Interviewer: The target is an AA1-like domain-containing protein from Xylariales.

Target sequence: MRNSQAILKSLLLAATIAGTATALPANQTGIDEPEINAGWTFEAFSDGSCRINIHNAVGNINQPCTALPEQAFSYRFTSTTDPATGASFALNLFSSEGCQNRILTDDGKNGNCNTVLYESYNVVVS

Starting minibinder: QSEKEILLKLFQKMLDAVDENDEDYPEIKKDFEEFREELEKAPDDEKSIRKFYKKLWKYYKKYIRKRQKQ

Backbone model:
């Protein structure tokens, strides 16, 4: 339900305020969080036409497996591309709550509404 | 296109995902016809359409999700 990526952005800002000896990579302890200069947005909807929003997420790191709070029948996903490496983010949708049985991958280059039934998602560096 | 058409296409995709030889296939097909009939009679407003998406989800859990766990 809550957008954990917004929390991570706040922590990064707090780290720059500290201004102390800067050998502390506080935001580098996550094994599943490769850093790239790109971002993504994800919107989930309980209807098939992206009208009834039930979940929103935004981030600049990967998103671990996340179950939807309600039945999901459409989505929008966008991702930017790191200009230095060409890396970006991809959305994976799954037909189970635990991110098993992947049904599609979306590279976020088109932010169109997509009609599909799914139960969980993740976002990975691609 | 209309939300009713989207709902029917989604149910049809569910029916297409089930093996015709599955023991539940006749029941699923009967449920599809009943769903279509109820949807055609329903008011074309957001509350009614939301109810049909919830029904579609229940059918998905009953017929599709069960098979994926096995």
């Amino acid at each position: 339900m809550r957008n954990s990526q917004a929390i991570l952005k706040s922590l990064l800002l707090a780290a720059t305020i500290a201004g102390t000896a800067t050998a502390l990579p506080a935001n580098q302890t996550g094994i599943d969080e490769p850093e790239i200069n790109a971002g993504w947005t994800f919107e989930a909807f309980s209807d098939g036409s992206c009208r009834i929003n039930i979940h929103n997420a935004v981030g600049n790191i990967n998103q671990p497996c996340t179950a939807l709070p309600e039945q999901a029948f459409s989505y929008r996903f966008t991702s930017t591309t790191d200009p230095a490496t060409g890396a970006s983010f991809a959305l994976n949708l799954f037909s189970s709550e635990g991110c098993q049985n992947r049904i599609l991958t979306d590279d976020g280059k088109n932010g169109n509404c997509n009609t599909v039934l799914y139960e969980s998602y993740n976002v990975v560096v691609s | 296109q209309s939300e009713k058409e989207i709902l029917l296409k989604l149910f049809q995709k569910m029916l297409d995902a089930v093996d015709e030889n599955d023991e539940d296939y006749p029941e699923i097909k009967k449920d599809f016809e009943e769903f279509r009939e109820e949807l055609e009679k329903a008011p074309d407003d957001e509350k009614s359409i939301r109810k049909f998406y919830k029904k579609l989800w229940k059918y998905y859990k009953k017929y599709i999700r069960k098979r994926q766990k096995q």

Designer: All structures and binding outcomes here are predictions, untested by experiment.

Interviewer: What does E3D+I6W+R65K do to the binder?

Designer: It is predicted to bind worse than the start. In helix 1, the original E3 hydrogen-bonds to target S49 and pairs with target R51, while I6 rests against target G48. In helix 3, R65 forms salt bridges with target E97 and E119. The variant has no reliable placement, so the cause is unclear.

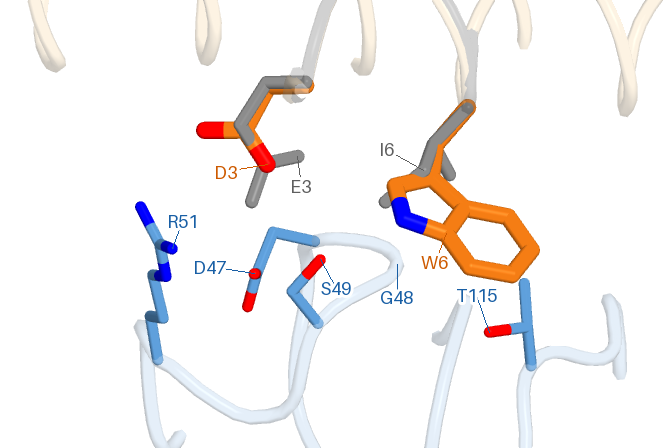
E3D+I6W overlaid on the earlier pose near target G48, S49 and R51, with old side chains gray, new ones orange and target residues blue. In every panel, a dashed line is a polar contact in that particular model; only those that persist from model to model count as bonds in the text.

Interviewer: And W57F alone, in helix 3?

Designer: It is predicted to be tolerated, with no real change, so the start remains the running best. The smaller ring loses target E119 but keeps Q71, F73 and L117, suggesting that phenylalanine supplies the packing that matters.

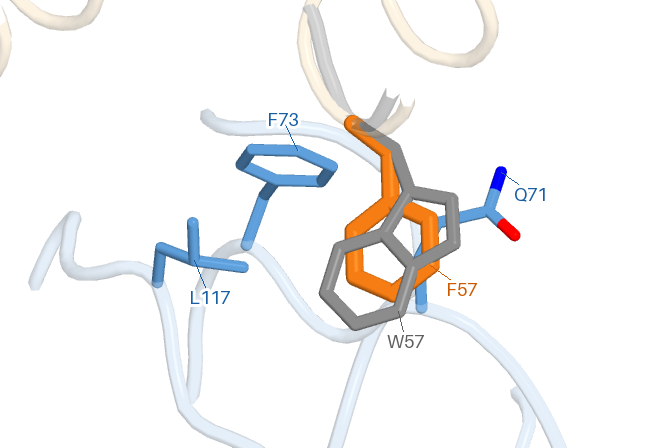
W57F beside target Q71, F73 and L117.

Interviewer: How does L10Q+W57V+Q68S fare?

Designer: Predicted affinity falls. Binder L10 and W57 originally share target F73, and Q68 hydrogen-bonds to target S95. A polar glutamine and a small valine may leave that hydrophobic surface poorly covered, though no dependable pose confirms it.

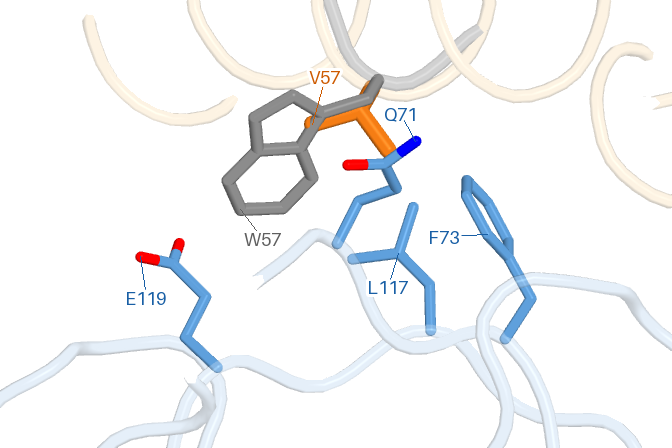
W57V on the earlier pose, with target Q71, F73, L117 and E119.

Interviewer: What about L10F+R50Q+Y60M?

Designer: That underperforms in silico, and its docking is uncertain. At the start, binder L10 meets target F73 and T115, R50 lies against target I52, and Y60 covers target L117 while hydrogen-bonding to target E119 and the S95 backbone. Methionine lacks tyrosine's ring and hydroxyl, but any of the substitutions could be responsible.

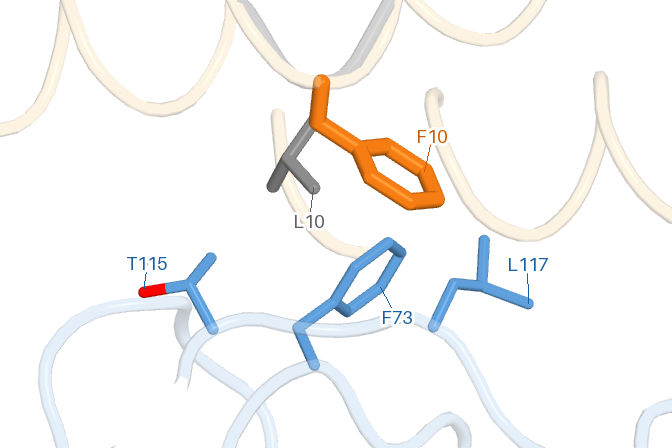
L10F on the earlier pose, near target F73, T115 and L117.

Interviewer: What comes of E3D+Y60F+R65E?

Designer: Predicted binding is about level, and the step isn't kept. Binder D3 holds the salt bridge to target R51 but loses S49. F60 gives up tyrosine's hydrogen bonds and sits against target A14, A15 and L117, while E65 finds no steady partner. Elsewhere, binder R50 gains a salt bridge to target E70 and binder L56 leaves target F73, so gains may offset losses.

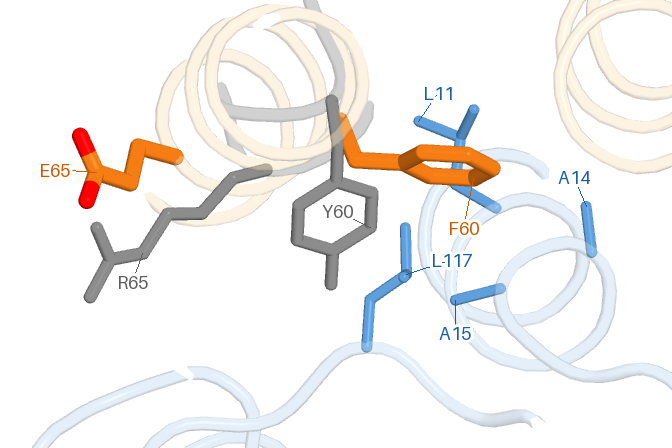
Y60F+R65E with target L11, A14, A15 and L117.

Interviewer: And Y53T+W57L+R65K?

Designer: A predicted loss, with no trustworthy pose. Binder Y53, in helix 3, normally lies across target D47, G48 and F73 and hydrogen-bonds to the G48 backbone. Removing its ring along with that of W57 plausibly strips the packing around target F73.

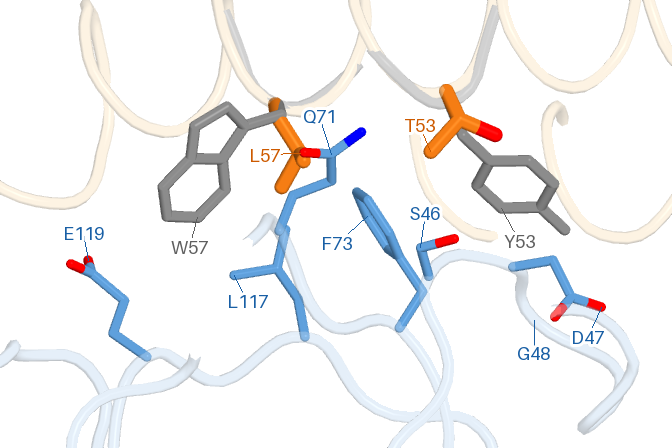
Y53T+W57L on the earlier pose, near target G48, F73 and L117.

Interviewer: How about I6T+Y53I+Q68F?

Designer: It is predicted to be damaging, and the new contacts are unresolved. Binder I6 and Y53 both meet target G48 at the start. Isoleucine cannot replace tyrosine's hydroxyl, nor can phenylalanine mimic Q68's hydrogen bond to target S95, so several losses may add up.

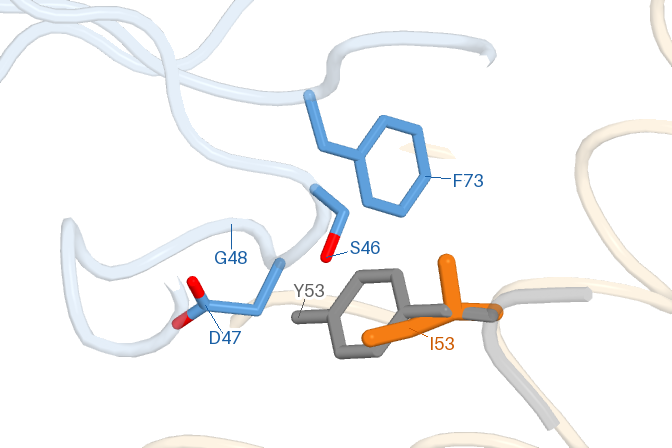
Y53I near target S46, D47, G48 and F73.

Interviewer: What happens with E27A+W57F+R65E?

Designer: It outperforms the start in silico and becomes the running best. The pose shifts, and binder F57 reaches target S95 and Y118 as well as all of tryptophan's partners. E65 trades arginine's salt bridges for hydrogen bonds to target S95, S96 and N101, polar residues that can donate to a carboxylate. Binder position 27, in helix 2, has no steady contact either way. Since W57F alone is neutral, the gain seems to need at least one companion.

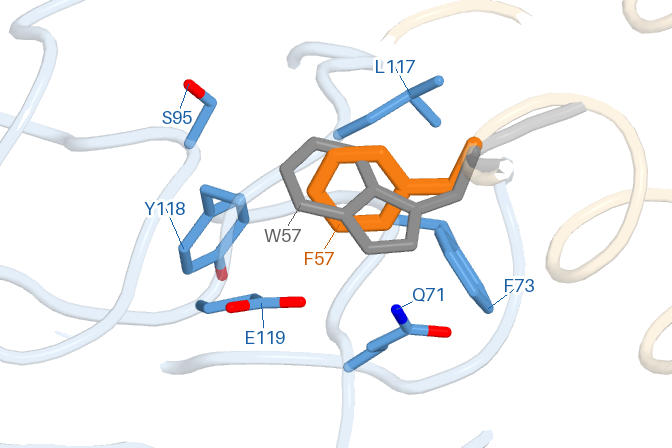
W57F among target Q71, F73, S95, L117, Y118 and E119.

Interviewer: On that background, what does L10F+Q68A do?

Designer: Predicted affinity falls sharply, and no convincing pose emerges. Binder L10 only grazes target T115 beforehand and Q68 has no steady partner, so the contacts don't explain the size of the drop.

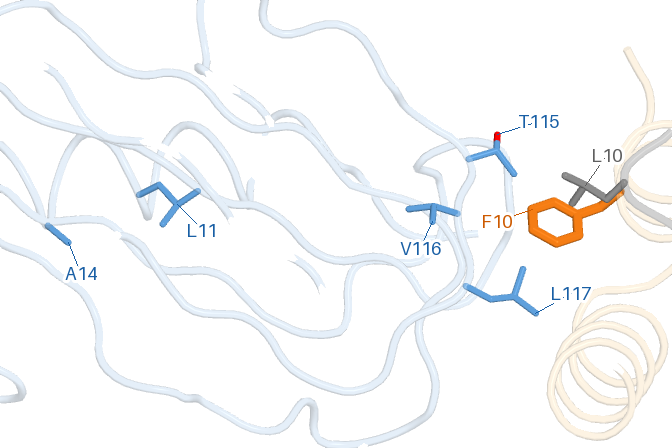
L10F near target L11, A14, T115 and L117.

Interviewer: And E3L by itself?

Designer: A large predicted loss, leaving the binder without a settled position. Despite the like charge of target D47 nearby, binder E3 hydrogen-bonds to target S49 and the backbone of G48 and S49. Leucine's side chain can make none of those bonds, which suggests this loop needs a polar partner.

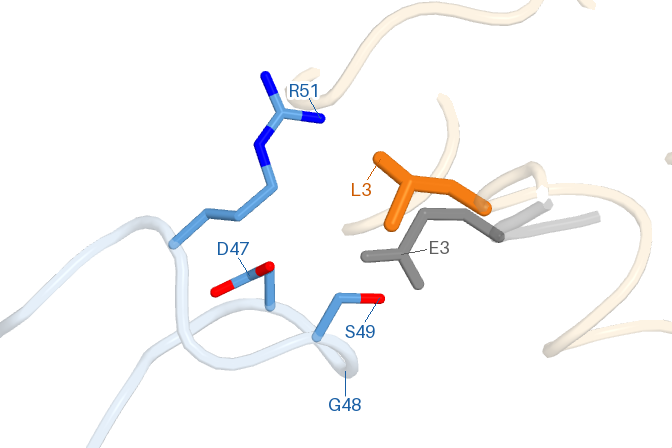
E3L on the earlier pose, beside target D47, G48, S49 and R51.

Interviewer: What of E3I+I6L?

Designer: It is predicted to bind far worse, with no reliable pose. Binder I6 now leans on target T115, and leucine might fit differently there. Given E3L, though, losing the hydrogen bonds of binder E3 is the likelier cause.

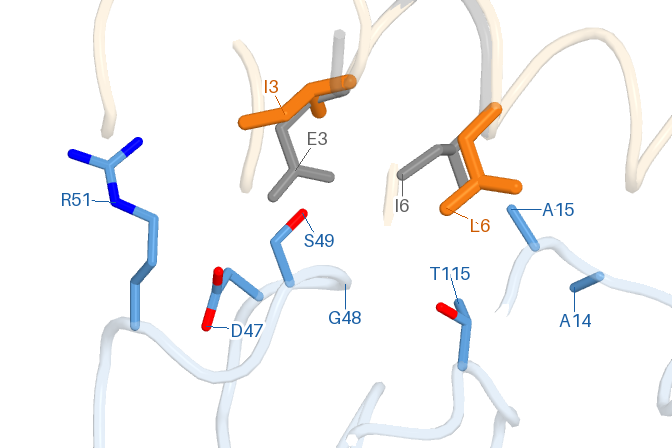
E3I+I6L on the earlier pose, near target G48, S49 and T115.

Interviewer: Where does F32Y+R50H land?

Designer: It is predicted to be advantageous, and both substitutions carry forward. Binder R50 only brushes target S46, E70 and F73, whereas H50 hydrogen-bonds to the target's S46 backbone. The compact ring may suit that loop better than a long, flexible arginine. Binder position 32, in helix 2, makes no steady contact before or after, but could contribute indirectly.

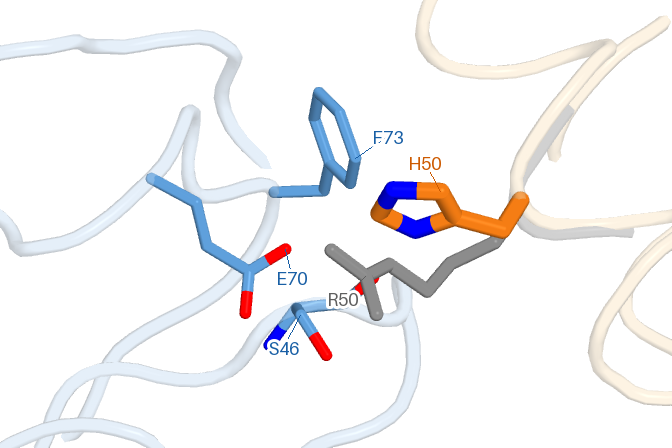
R50H beside target S46, E70 and F73.

Interviewer: And E3I+E46N?

Designer: That underperforms badly in silico and cannot be placed with confidence. Binder E46, in helix 3, rests against target I52, and shortening it may matter. Still, a hydrophobic residue again replaces the glutamate that bonds to target G48 and S49.

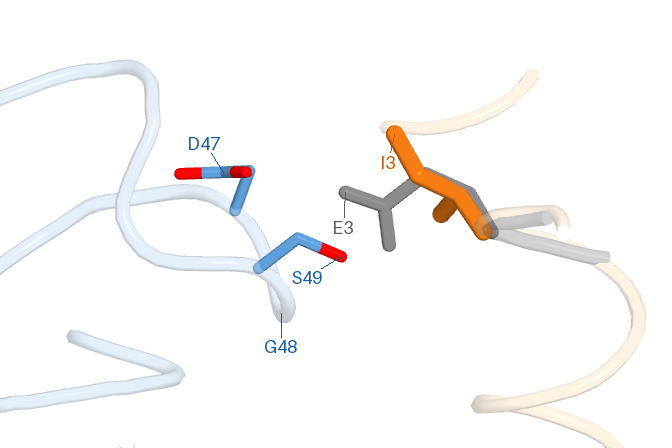
E3I on the earlier pose, by target D47, G48 and S49.

Interviewer: What does Y60F+K69N give?

Designer: A predicted gain, and a new running best. Binder Y60 only skims target S95, I103 and L117. In a shifted pose, F60 nestles against target L12, L13 and L117, a nonpolar setting that probably favors a ring without a hydroxyl. Binder L10 gains target A15, while binder E65 loses its bonds to target S95 and S96. Position 69 has no steady partner in either version, though its effect isn't isolated.

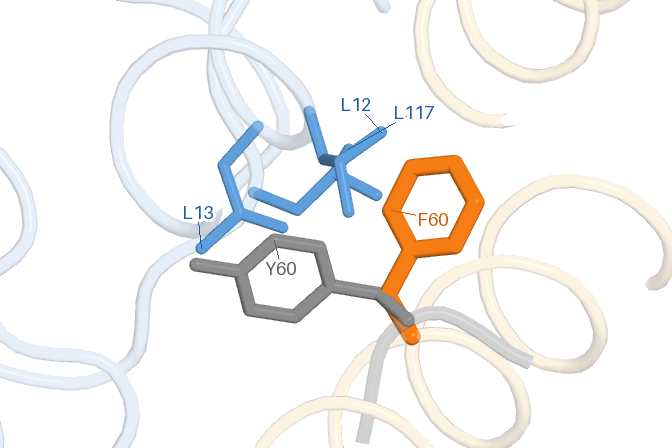
Y60F against target L12, L13 and L117.

Interviewer: How does Q68M do, near the end of helix 3?

Designer: Predicted affinity rises, and M68 is kept. Glutamine lies against target Q5, whereas methionine reaches target L8 and N101, its flexible nonpolar chain plausibly suiting the leucine. The pose moves again, bringing binder K9 and L10 onto target I17, while binder F57 and F60 leave target L13.

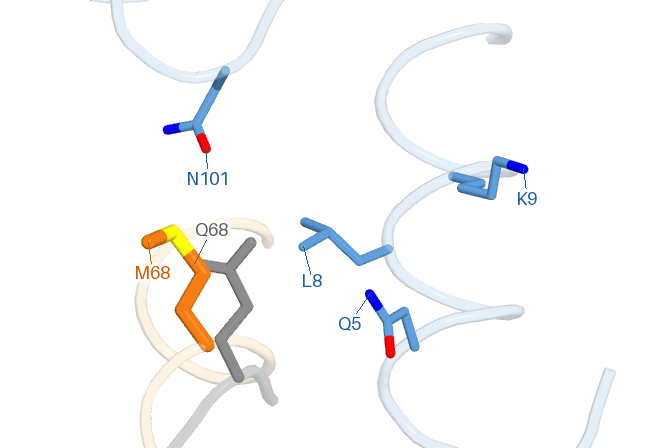
Q68M with target Q5, L8 and N101.

Interviewer: What about E3D+L56V?

Designer: It is predicted to be very damaging. The shorter binder D3 forms a salt bridge with target R51 but loses the hydrogen bonds to G48 and S49. In helix 3, V56 hardly reaches target L117, which leucine covers. E3D is tolerated in an earlier combination, so the loss may reflect L56V or the changed pose.

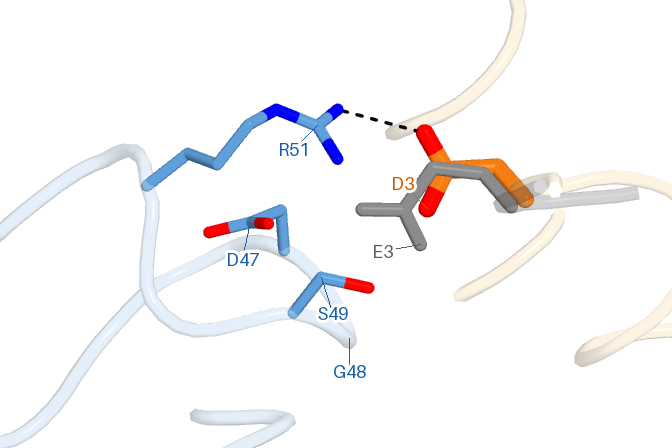
E3D beside target D47, G48, S49 and R51.

Interviewer: And L7I+M14V, both in helix 1?

Designer: Predicted affinity falls steeply. Binder position 7 has no steady contact either way, and V14 meets target L11 as methionine does. Binder Y53 loses target L117, but the contacts explain little. Perhaps these beta-branched residues, which favor helices less, unsettle helix 1.

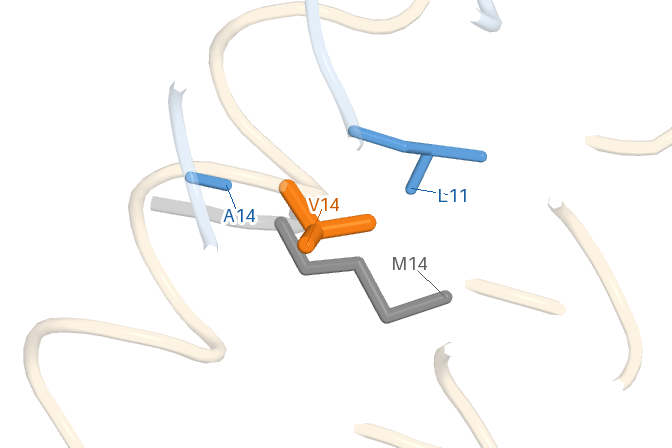
M14V near target L11 and A14.

Interviewer: What is the result of I64V, in helix 3?

Designer: It is predicted to bind better and becomes the running best. Valine touches target L8 and L12 just as isoleucine does, while binder M14 loses target L11 and binder Y53 loses target L117. A smaller side chain may sit more comfortably, but the contacts offer no clear reason.

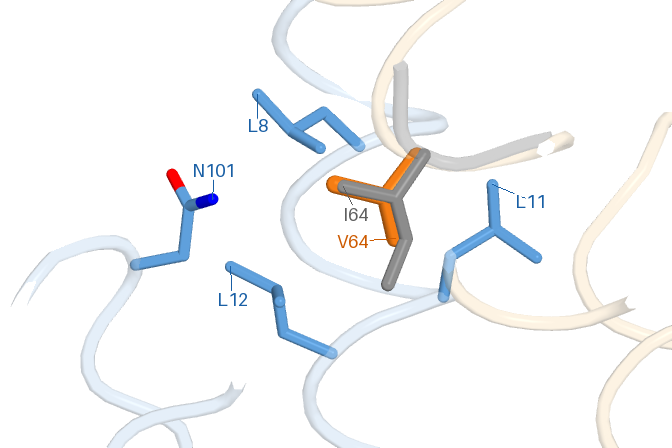
I64V with target L8, L11, L12 and N101.

Interviewer: And L10F+K61I?

Designer: A large predicted loss, without a credible pose. Binder L10 fits against target A15, T16 and I17, where phenylalanine may be too bulky. Isoleucine also cannot form binder K61's salt bridge with target E119, so either substitution could be responsible.

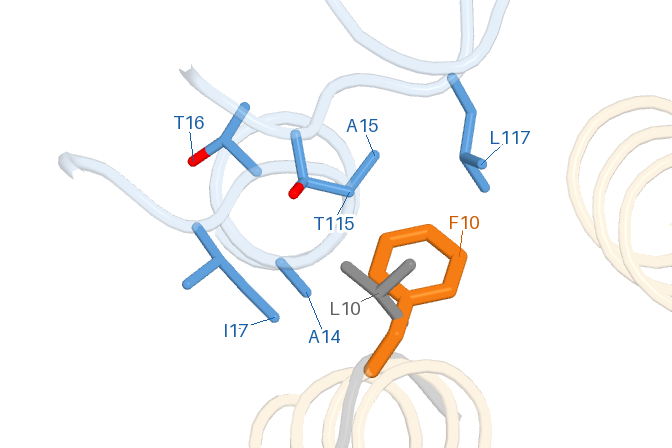
L10F on the earlier pose, near target A15, T16 and I17.

Interviewer: Which design is best overall?

Designer: The one carrying E27A+F32Y+R50H+W57F+Y60F+I64V+R65E+Q68M+K69N. It is predicted to bind far better than the start, with a confidently modelled interface.

Final sequence: QSEKEILLKLFQKMLDAVDENDEDYPAIKKDYEEFREELEKAPDDEKSIHKFYKKLFKYFKKYVEKRMNQ

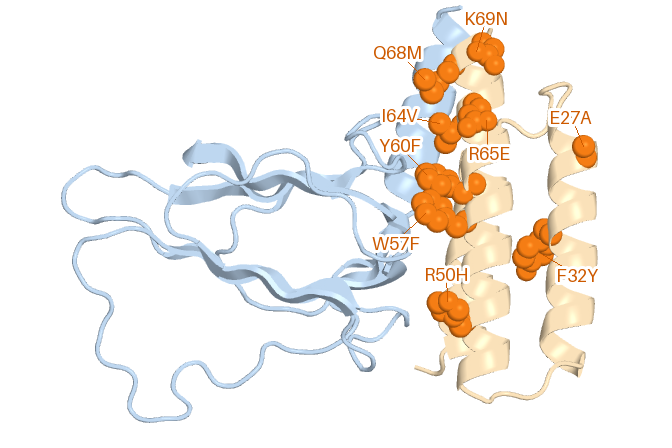
The final complex, with the target pale blue, the binder pale orange and side chains that differ from the start as orange spheres.

Interviewer: What does this target want from a binder?

Designer: The predictions favor a hydrophobic, aromatic face on helix 3. Binder Y53 covers target G48 and F73, F57 spans target F73 and L117 through E119, and L56 and F60 meet target L117. Nonpolar F60, V64 and M68 extend that face onto the target's helix around L8 and L12, while binder L10 fits against target A15 through I17.

Around this core, they favor glutamate at binder position 3 for hydrogen bonds to target G48 and S49, a compact H50 by target S46, and a positive K61 opposite target E119.

They argue most directly against a hydrophobic residue at binder position 3. On the weaker evidence of combined substitutions, they also discourage phenylalanine at 10, nonaromatic residues at 53 or 57, a shorter side chain at 56, and beta-branching at 7 and 14.